Target, a RelE/ParE family toxin of a type II toxin-antitoxin system from Alphaproteobacteria: MPEPELAFQVAFFATPNGNKPAWEFLKLLDKEDRSRVGFDLKRVQIGFPVGMPLCRPFGDGLYELRCSLPSKREARLLFFVFEDTLIIVSGFIKKTQKTPEQELQKARERKKEFLSNTSKE

Starting binder, a 120-residue nanobody: EVQLVESGGGLVQAGGSLRLSCAASGFTSSGSSTTWYRQAPGKEREWVAAIGSRGFPQYADSVKGRFTISRDNSKNTVYLQMNSLKPEDTAVYYCNVRRRYRRGSSDNYWGQGTQVTVSS

Co-folded model of the target and the binder:
Amino acid sequence: MPEPELAFQVAFFATPNGNKPAWEFLKLLDKEDRSRVGFDLKRVQIGFPVGMPLCRPFGDGLYELRCSLPSKREARLLFFVFEDTLIIVSGFIKKTQKTPEQELQKARERKKEFLSNTSKE
Amino acid sequence: EVQLVESGGGLVQAGGSLRLSCAASGFTSSGSSTTWYRQAPGKEREWVAAIGSRGFPQYADSVKGRFTISRDNSKNTVYLQMNSLKPEDTAVYYCNVRRRYRRGSSDNYWGQGTQVTVSS
Repeated sequence: MPEPELAFQVAFFATPNGNKPAWEFLKLLDKEDRSRVGFDLKRVQIGFPVGMPLCRPFGDGLYELRCSLPSKREARLLFFVFEDTLIIVSGFIKKTQKTPEQELQKARERKKEFLSNTSKE
Repeated sequence: EVQLVESGGGLVQAGGSLRLSCAASGFTSSGSSTTWYRQAPGKEREWVAAIGSRGFPQYADSVKGRFTISRDNSKNTVYLQMNSLKPEDTAVYYCNVRRRYRRGSSDNYWGQGTQVTVSS
């Protein structure tokens, strides 16, 4: 039988040097935590746009995937959408109730850089 | 043969509106992503708005709330409704269509561009 059709693809933002910050974040998670993030990400791929509690919109085209991990930690992935692809720009473990402004600023810069590069093709 | 025909550009006063069209022939545009770019003289080409194959719209921060992208599948056409135009929106506007295939390859087509001029 065919696999469920995913509505959106996933890609990880890469810096000019080829590093993928959100991918590196995921590699640091143990297997069970990483699996939960993958499961939650698939839910977004199938059902986007998805609201709270799974996804939080920031109103500027950025979204936050919110994962409660088996390790009792809270992971966050920041992403935006481009051409039916979720572009994952950062990942972190939540340490406070609010998303750190530092992470939001970095995500906005990465979104701007990504979109600027698409205009060159 | 795939062709993109852009139309709807022109001269308009600040605060006015224009609707750009990107009409595709030779394929069904609902299976493709359509993106509008613009380029002002002496500047790099800038991403403006996109509508994916599933119809999800996306906008640059500079146009969000003022521009609306939409698709009419019956006419195989993507529109960019531009409201509350500002002089800084002056540019040649290009539509781009990307059709992705299973093996990760894609076709990438460009229109010729349509001039938008916003006078103050």

The site centered on the target's strand residues V81 and F82 and loop residues E83 and D84, with F48 and a helix bearing L115, T118 and S119 also taking part. From the binder's CDR2, F56 and Q58 lay against V81, while S53 and R54 hydrogen-bonded to D84. Binder S33, T35, R98 and R100 surrounded E83, and framework residues Y37, R45 and W47 met the helix.

All structures and outcomes here were computed, and none was measured. Residues are numbered sequentially along each chain. Each mutant was compared with the template, the best design up to that point.

## Mutant 1: Q58W

Q58W was predicted to bind more weakly than the starting design. The CDR2 glutamine had rested against target V81 and F82, but with tryptophan the complex could not be modelled reliably. Although those neighbors are hydrophobic, the bulky indole may have been hard to accommodate.

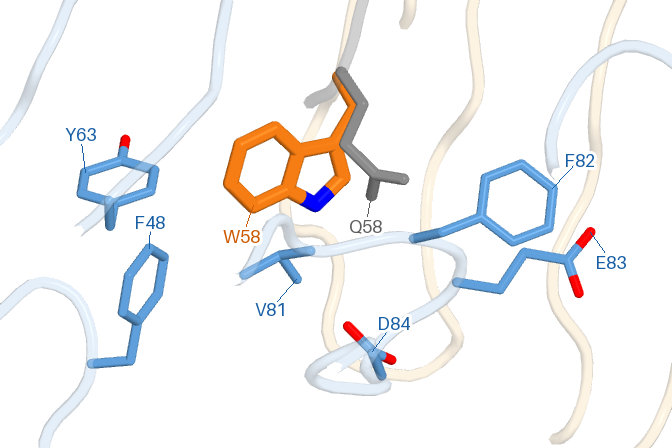
Q58W near target V81, F82 and E83, with the old side chain gray, the new one orange and target residues blue. Only one of the repeated predictions is pictured each time, with dashes for its possible hydrogen bonds; the text counts only contacts that most of the models share.

## Mutant 2: F56P

With F56P, predicted binding was about the same. The CDR2 phenylalanine had touched target F48 and V81, whereas proline reached only F48. Elsewhere, binder A50 gained contact with target F82, and binder R98 stopped packing against E83. Gains and losses may have balanced, and the template stayed as it was.

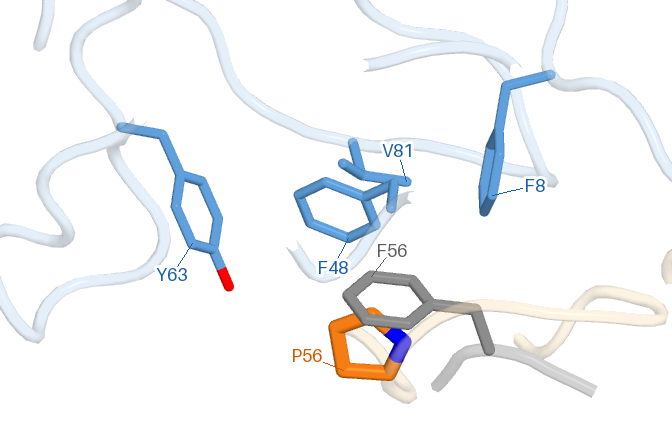
F56P with target F8, F48, Y63 and V81.

## Mutant 3: S33E

The S33E mutant was predicted to bind more weakly. This CDR1 serine had sat against target E83, and its replacement left the binder's placement uncertain. A longer, negatively charged side chain would probably be repelled by that glutamate.

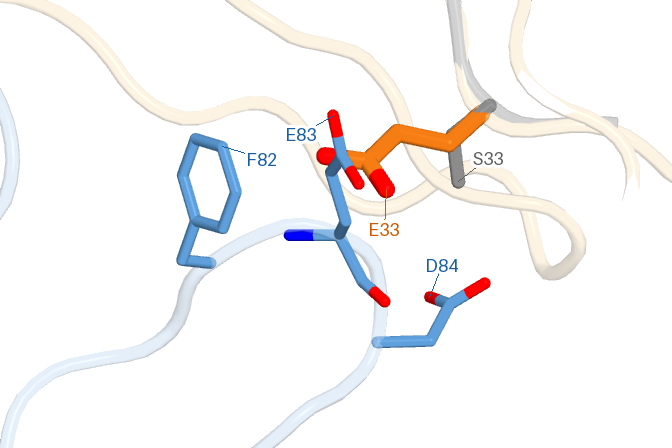
S33E, laid onto the template's pose, beside target F82, E83 and D84.

## Mutant 4: Q58V

Q58V also weakened predicted binding. No dependable arrangement replaced the one in which glutamine met target V81 and F82. Valine is short, branched and nonpolar, so it may have lacked the necessary reach or hydrogen-bonding ability.

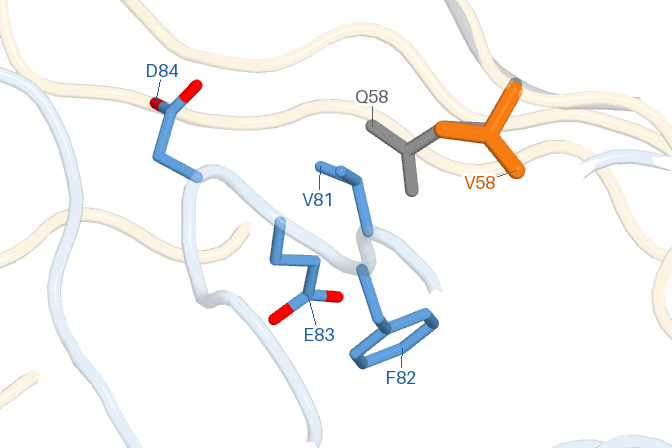
Q58V, laid onto the template's pose, near target V81, F82, E83 and D84.

## Mutant 5: N108D

Predicted binding was essentially unchanged by N108D. Neither residue made a lasting target contact from this CDR3 position, which probably explains why the charge mattered little. Binder R45 lost a hydrogen bond to target S119 and binder R98 its packing against E83, without evident cost. The change was not kept.

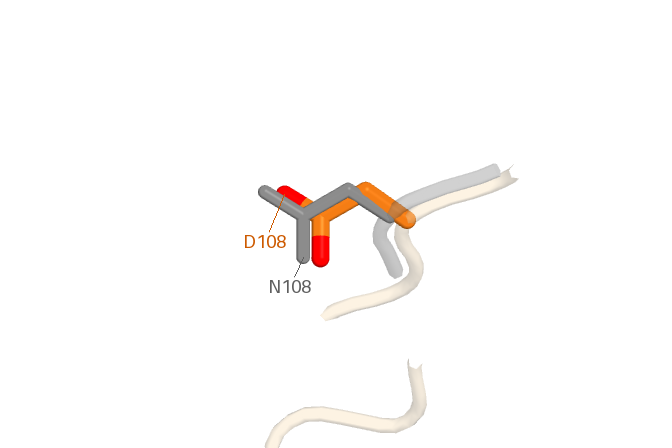
N108D, with the old binder laid onto the new pose and no target residue close enough to draw.

## Mutant 6: Q58D

Aspartate at position 58, Q58D, was predicted to make the binder hold more weakly. Glutamine's contacts with target V81 and F82 gave way to an ill-defined complex. A short, charged group plausibly suited this hydrophobic spot poorly, especially with acidic target residues nearby.

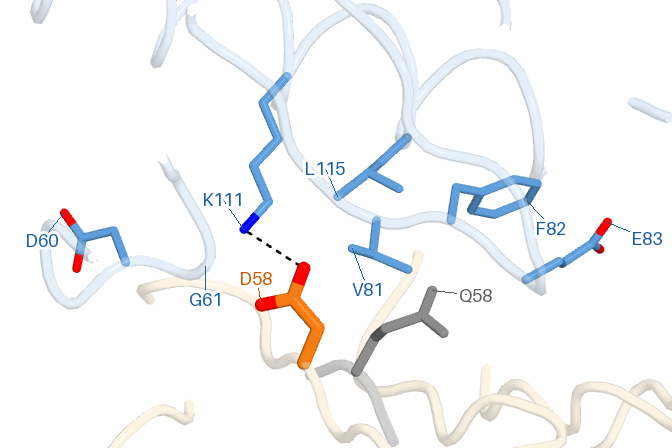
Q58D with target residues including D60, V81, F82 and E83.

## Mutant 7: G52S

G52S was predicted to bind more tightly and became the template. The CDR2 glycine had only grazed target D84, while serine lightly brushed F8 and E83 as well. Binder Y37 gained a hydrogen bond to target T118, and binder W47 lost contact with F82. Serine may have filled a small gap or steadied the loop, though such faint contacts did not settle the cause.

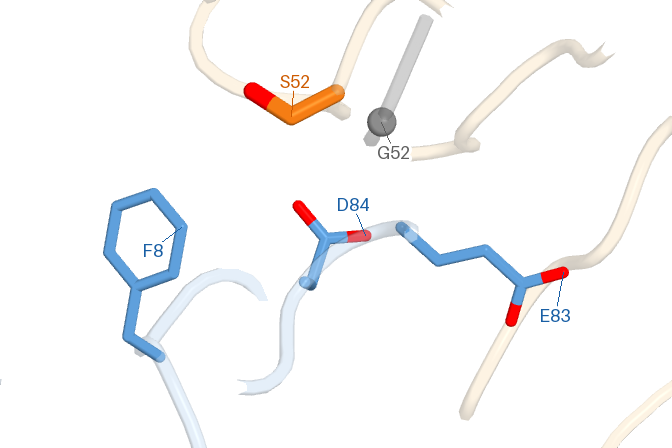
G52S beside target F8, E83 and D84.

## Mutant 8: R98I

On the new template, R98I was predicted to bind much more weakly. The CDR3 arginine had lain along target E83 and formed salt bridges with it and E121. Isoleucine can form neither, and no convincing binding mode emerged, suggesting that these glutamates needed a positive partner.

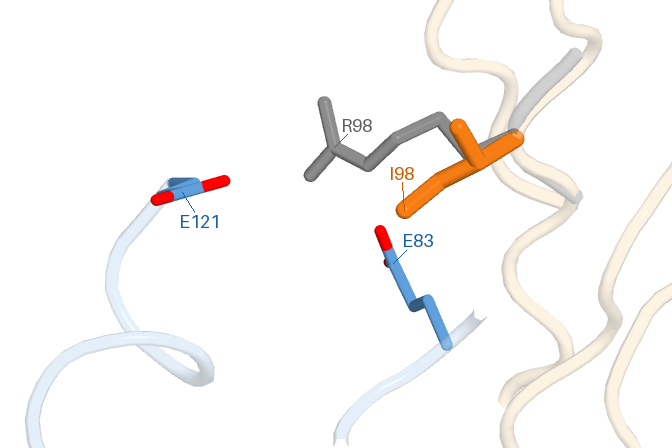
R98I, laid onto the template's pose, with target E83 and E121.

## Mutant 9: F56I

Predicted binding was far weaker with F56I. Phenylalanine had covered target F48, P49 and V81 in this template, but the isoleucine mutant could not be placed with confidence. Hydrophobicity alone seemed insufficient. Perhaps a ring fitted better than a branched chain, since proline had been tolerated, albeit on the earlier template.

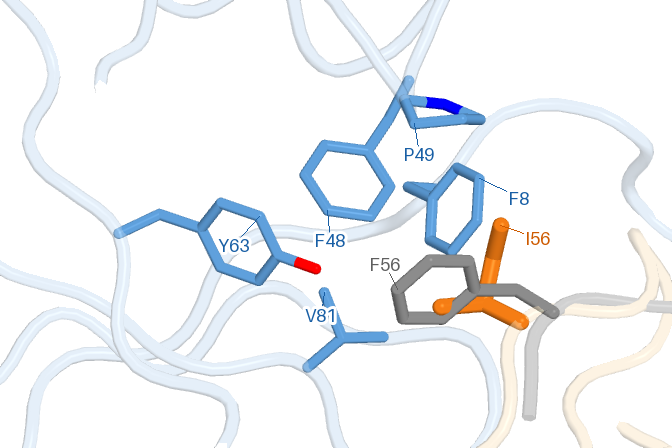
F56I among target F8, F48, P49, Y63 and V81.

## Mutant 10: R54N

The R54N mutant was predicted to bind more tightly. In the template, this CDR2 arginine had packed against target A7. Asparagine instead lay against F8 and hydrogen-bonded to the backbone of F48, while binder S52 settled against F8 and bonded to the backbone of E83. The shorter, neutral amide apparently let the loop seat more closely. The template now carried G52S+R54N.

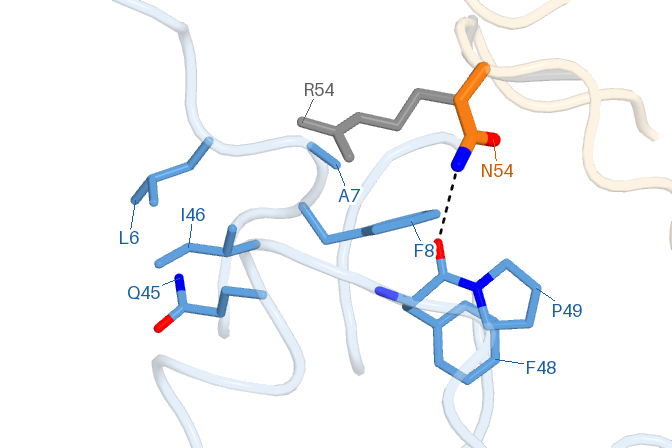
R54N with target residues including A7, F8, F48 and P49.

## Mutant 11: Q58V

Repeated on this template, Q58V was predicted to bind much more weakly. Glutamine had been touching target V81, and valine again left the complex poorly defined. The changes nearby in CDR2 had evidently not made the glutamine dispensable.

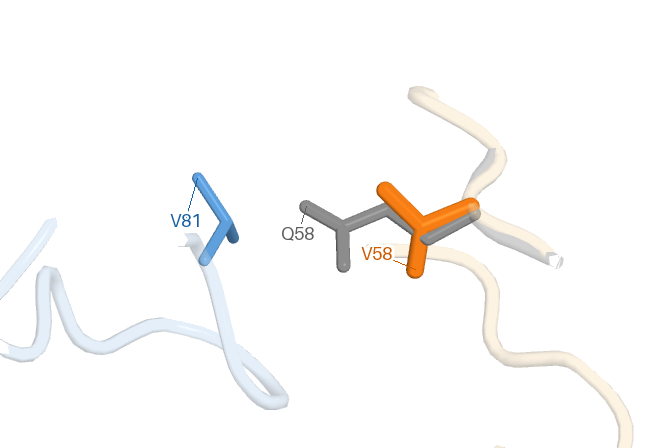
Q58V, laid onto the template's pose, beside target V81.

## Mutant 12: Q58N

Q58N gave weaker predicted binding. Asparagine traded glutamine's packing against target V81 for a hydrogen bond to that residue's backbone. It retained the amide but was one methylene shorter, so side-chain length appeared to matter along with polarity.

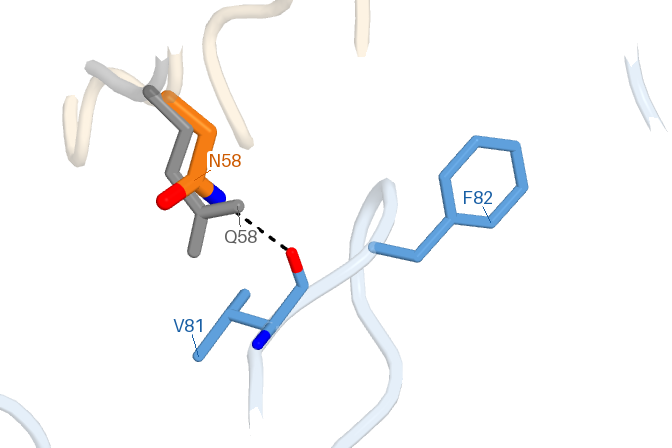
Q58N beside target V81 and F82.

## Mutant 13: F56S

For F56S, the prediction was much weaker binding. Without the phenyl ring against target F48, P49 and V81, the binder had no reliable position. Small, polar serine presumably offered this hydrophobic patch too little nonpolar surface, some of which even proline had supplied.

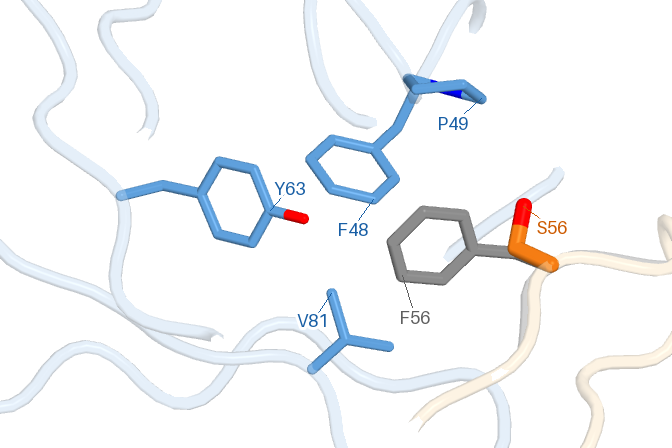
F56S, laid onto the template's pose, near target F48, P49, Y63 and V81.

## Mutant 14: S52N

S52N was predicted to bind about as tightly as the template. Asparagine preserved the contact with target F8 but lost serine's hydrogen bond to the E83 backbone, and binder F56 no longer packed against V81. That hydrogen bond therefore seemed inessential. Serine was retained.

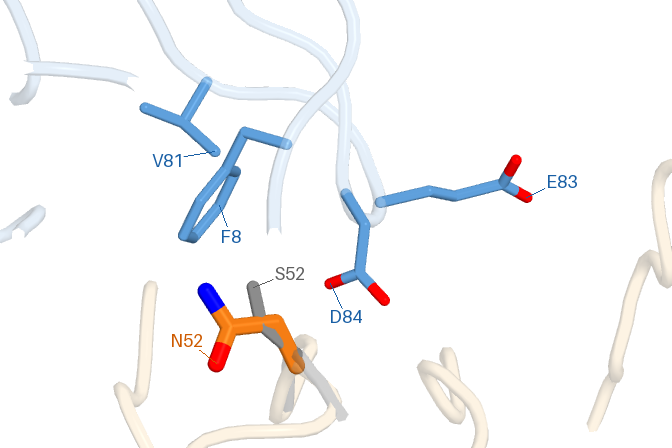
S52N with target F8, V81, E83 and D84.

## Mutant 15: R98K

R98K was predicted to bind more tightly and was carried forward. Lysine kept the packing and salt bridge with target E83 but gave up the bridge to E121. Binder T35 gained a hydrogen bond to E83, and binder W47 and Q58 regained contact with F82. Meanwhile, binder Y37 lost a hydrogen bond to target T118, R45 its packing against S119, and K64 a hydrogen bond to the G59 backbone. The slimmer cation may have allowed a closer fit around F82 and E83 while preserving the charge that isoleucine lacked.

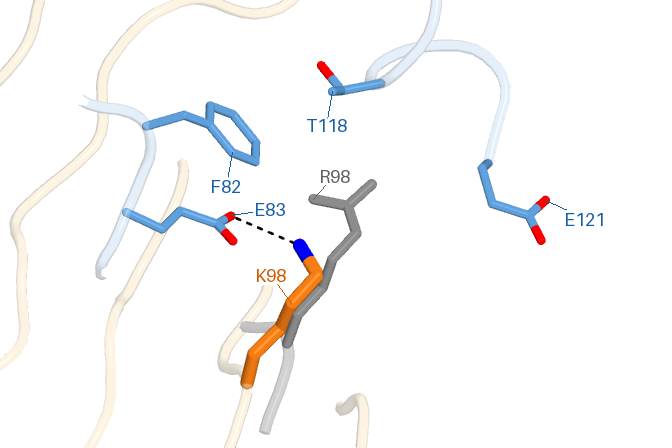
R98K with target F82, E83, T118 and E121.

## The final design

The best design, G52S+R54N+R98K, was predicted to bind much more tightly than the starting nanobody, with a confidently modelled interface.

Final sequence: EVQLVESGGGLVQAGGSLRLSCAASGFTSSGSSTTWYRQAPGKEREWVAAISSNGFPQYADSVKGRFTISRDNSKNTVYLQMNSLKPEDTAVYYCNVKRRYRRGSSDNYWGQGTQVTVSS

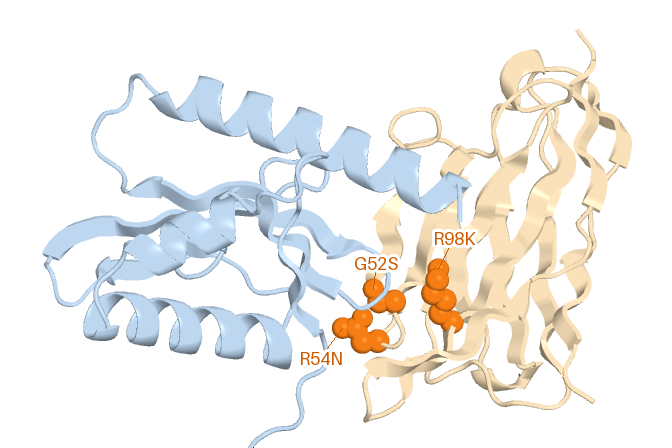
The final complex, with the target pale blue, the binder pale orange and side chains that differ from the start as orange spheres.

Against this target, the predictions favored surrounding E83 with neutral polar and positive groups. Binder S33 and T35 supplied the former, and position 98 the charge, with lysine preferred to arginine. Binder S53 hydrogen-bonded to target D84, while framework Y37, R45 and W47 held target S119, L115 and F82. Of these residues, only S33 and position 98 were varied.

In CDR2, the predictions favored a small polar residue at 52, either serine or asparagine, and asparagine at 54, where it could meet target F8 and the F48 backbone. Phenylalanine at 56 suited the target's F48, P49 and V81 patch, although proline was tolerated in the starting design. Position 58 preferred glutamine, which finally packed against target V81 and F82 and hydrogen-bonded to the E83 backbone. The changes to avoid, by these predictions, were an acid at 33, loss of the positive charge at 98, isoleucine or serine at 56, and the bulkier or shorter side chains tried at 58.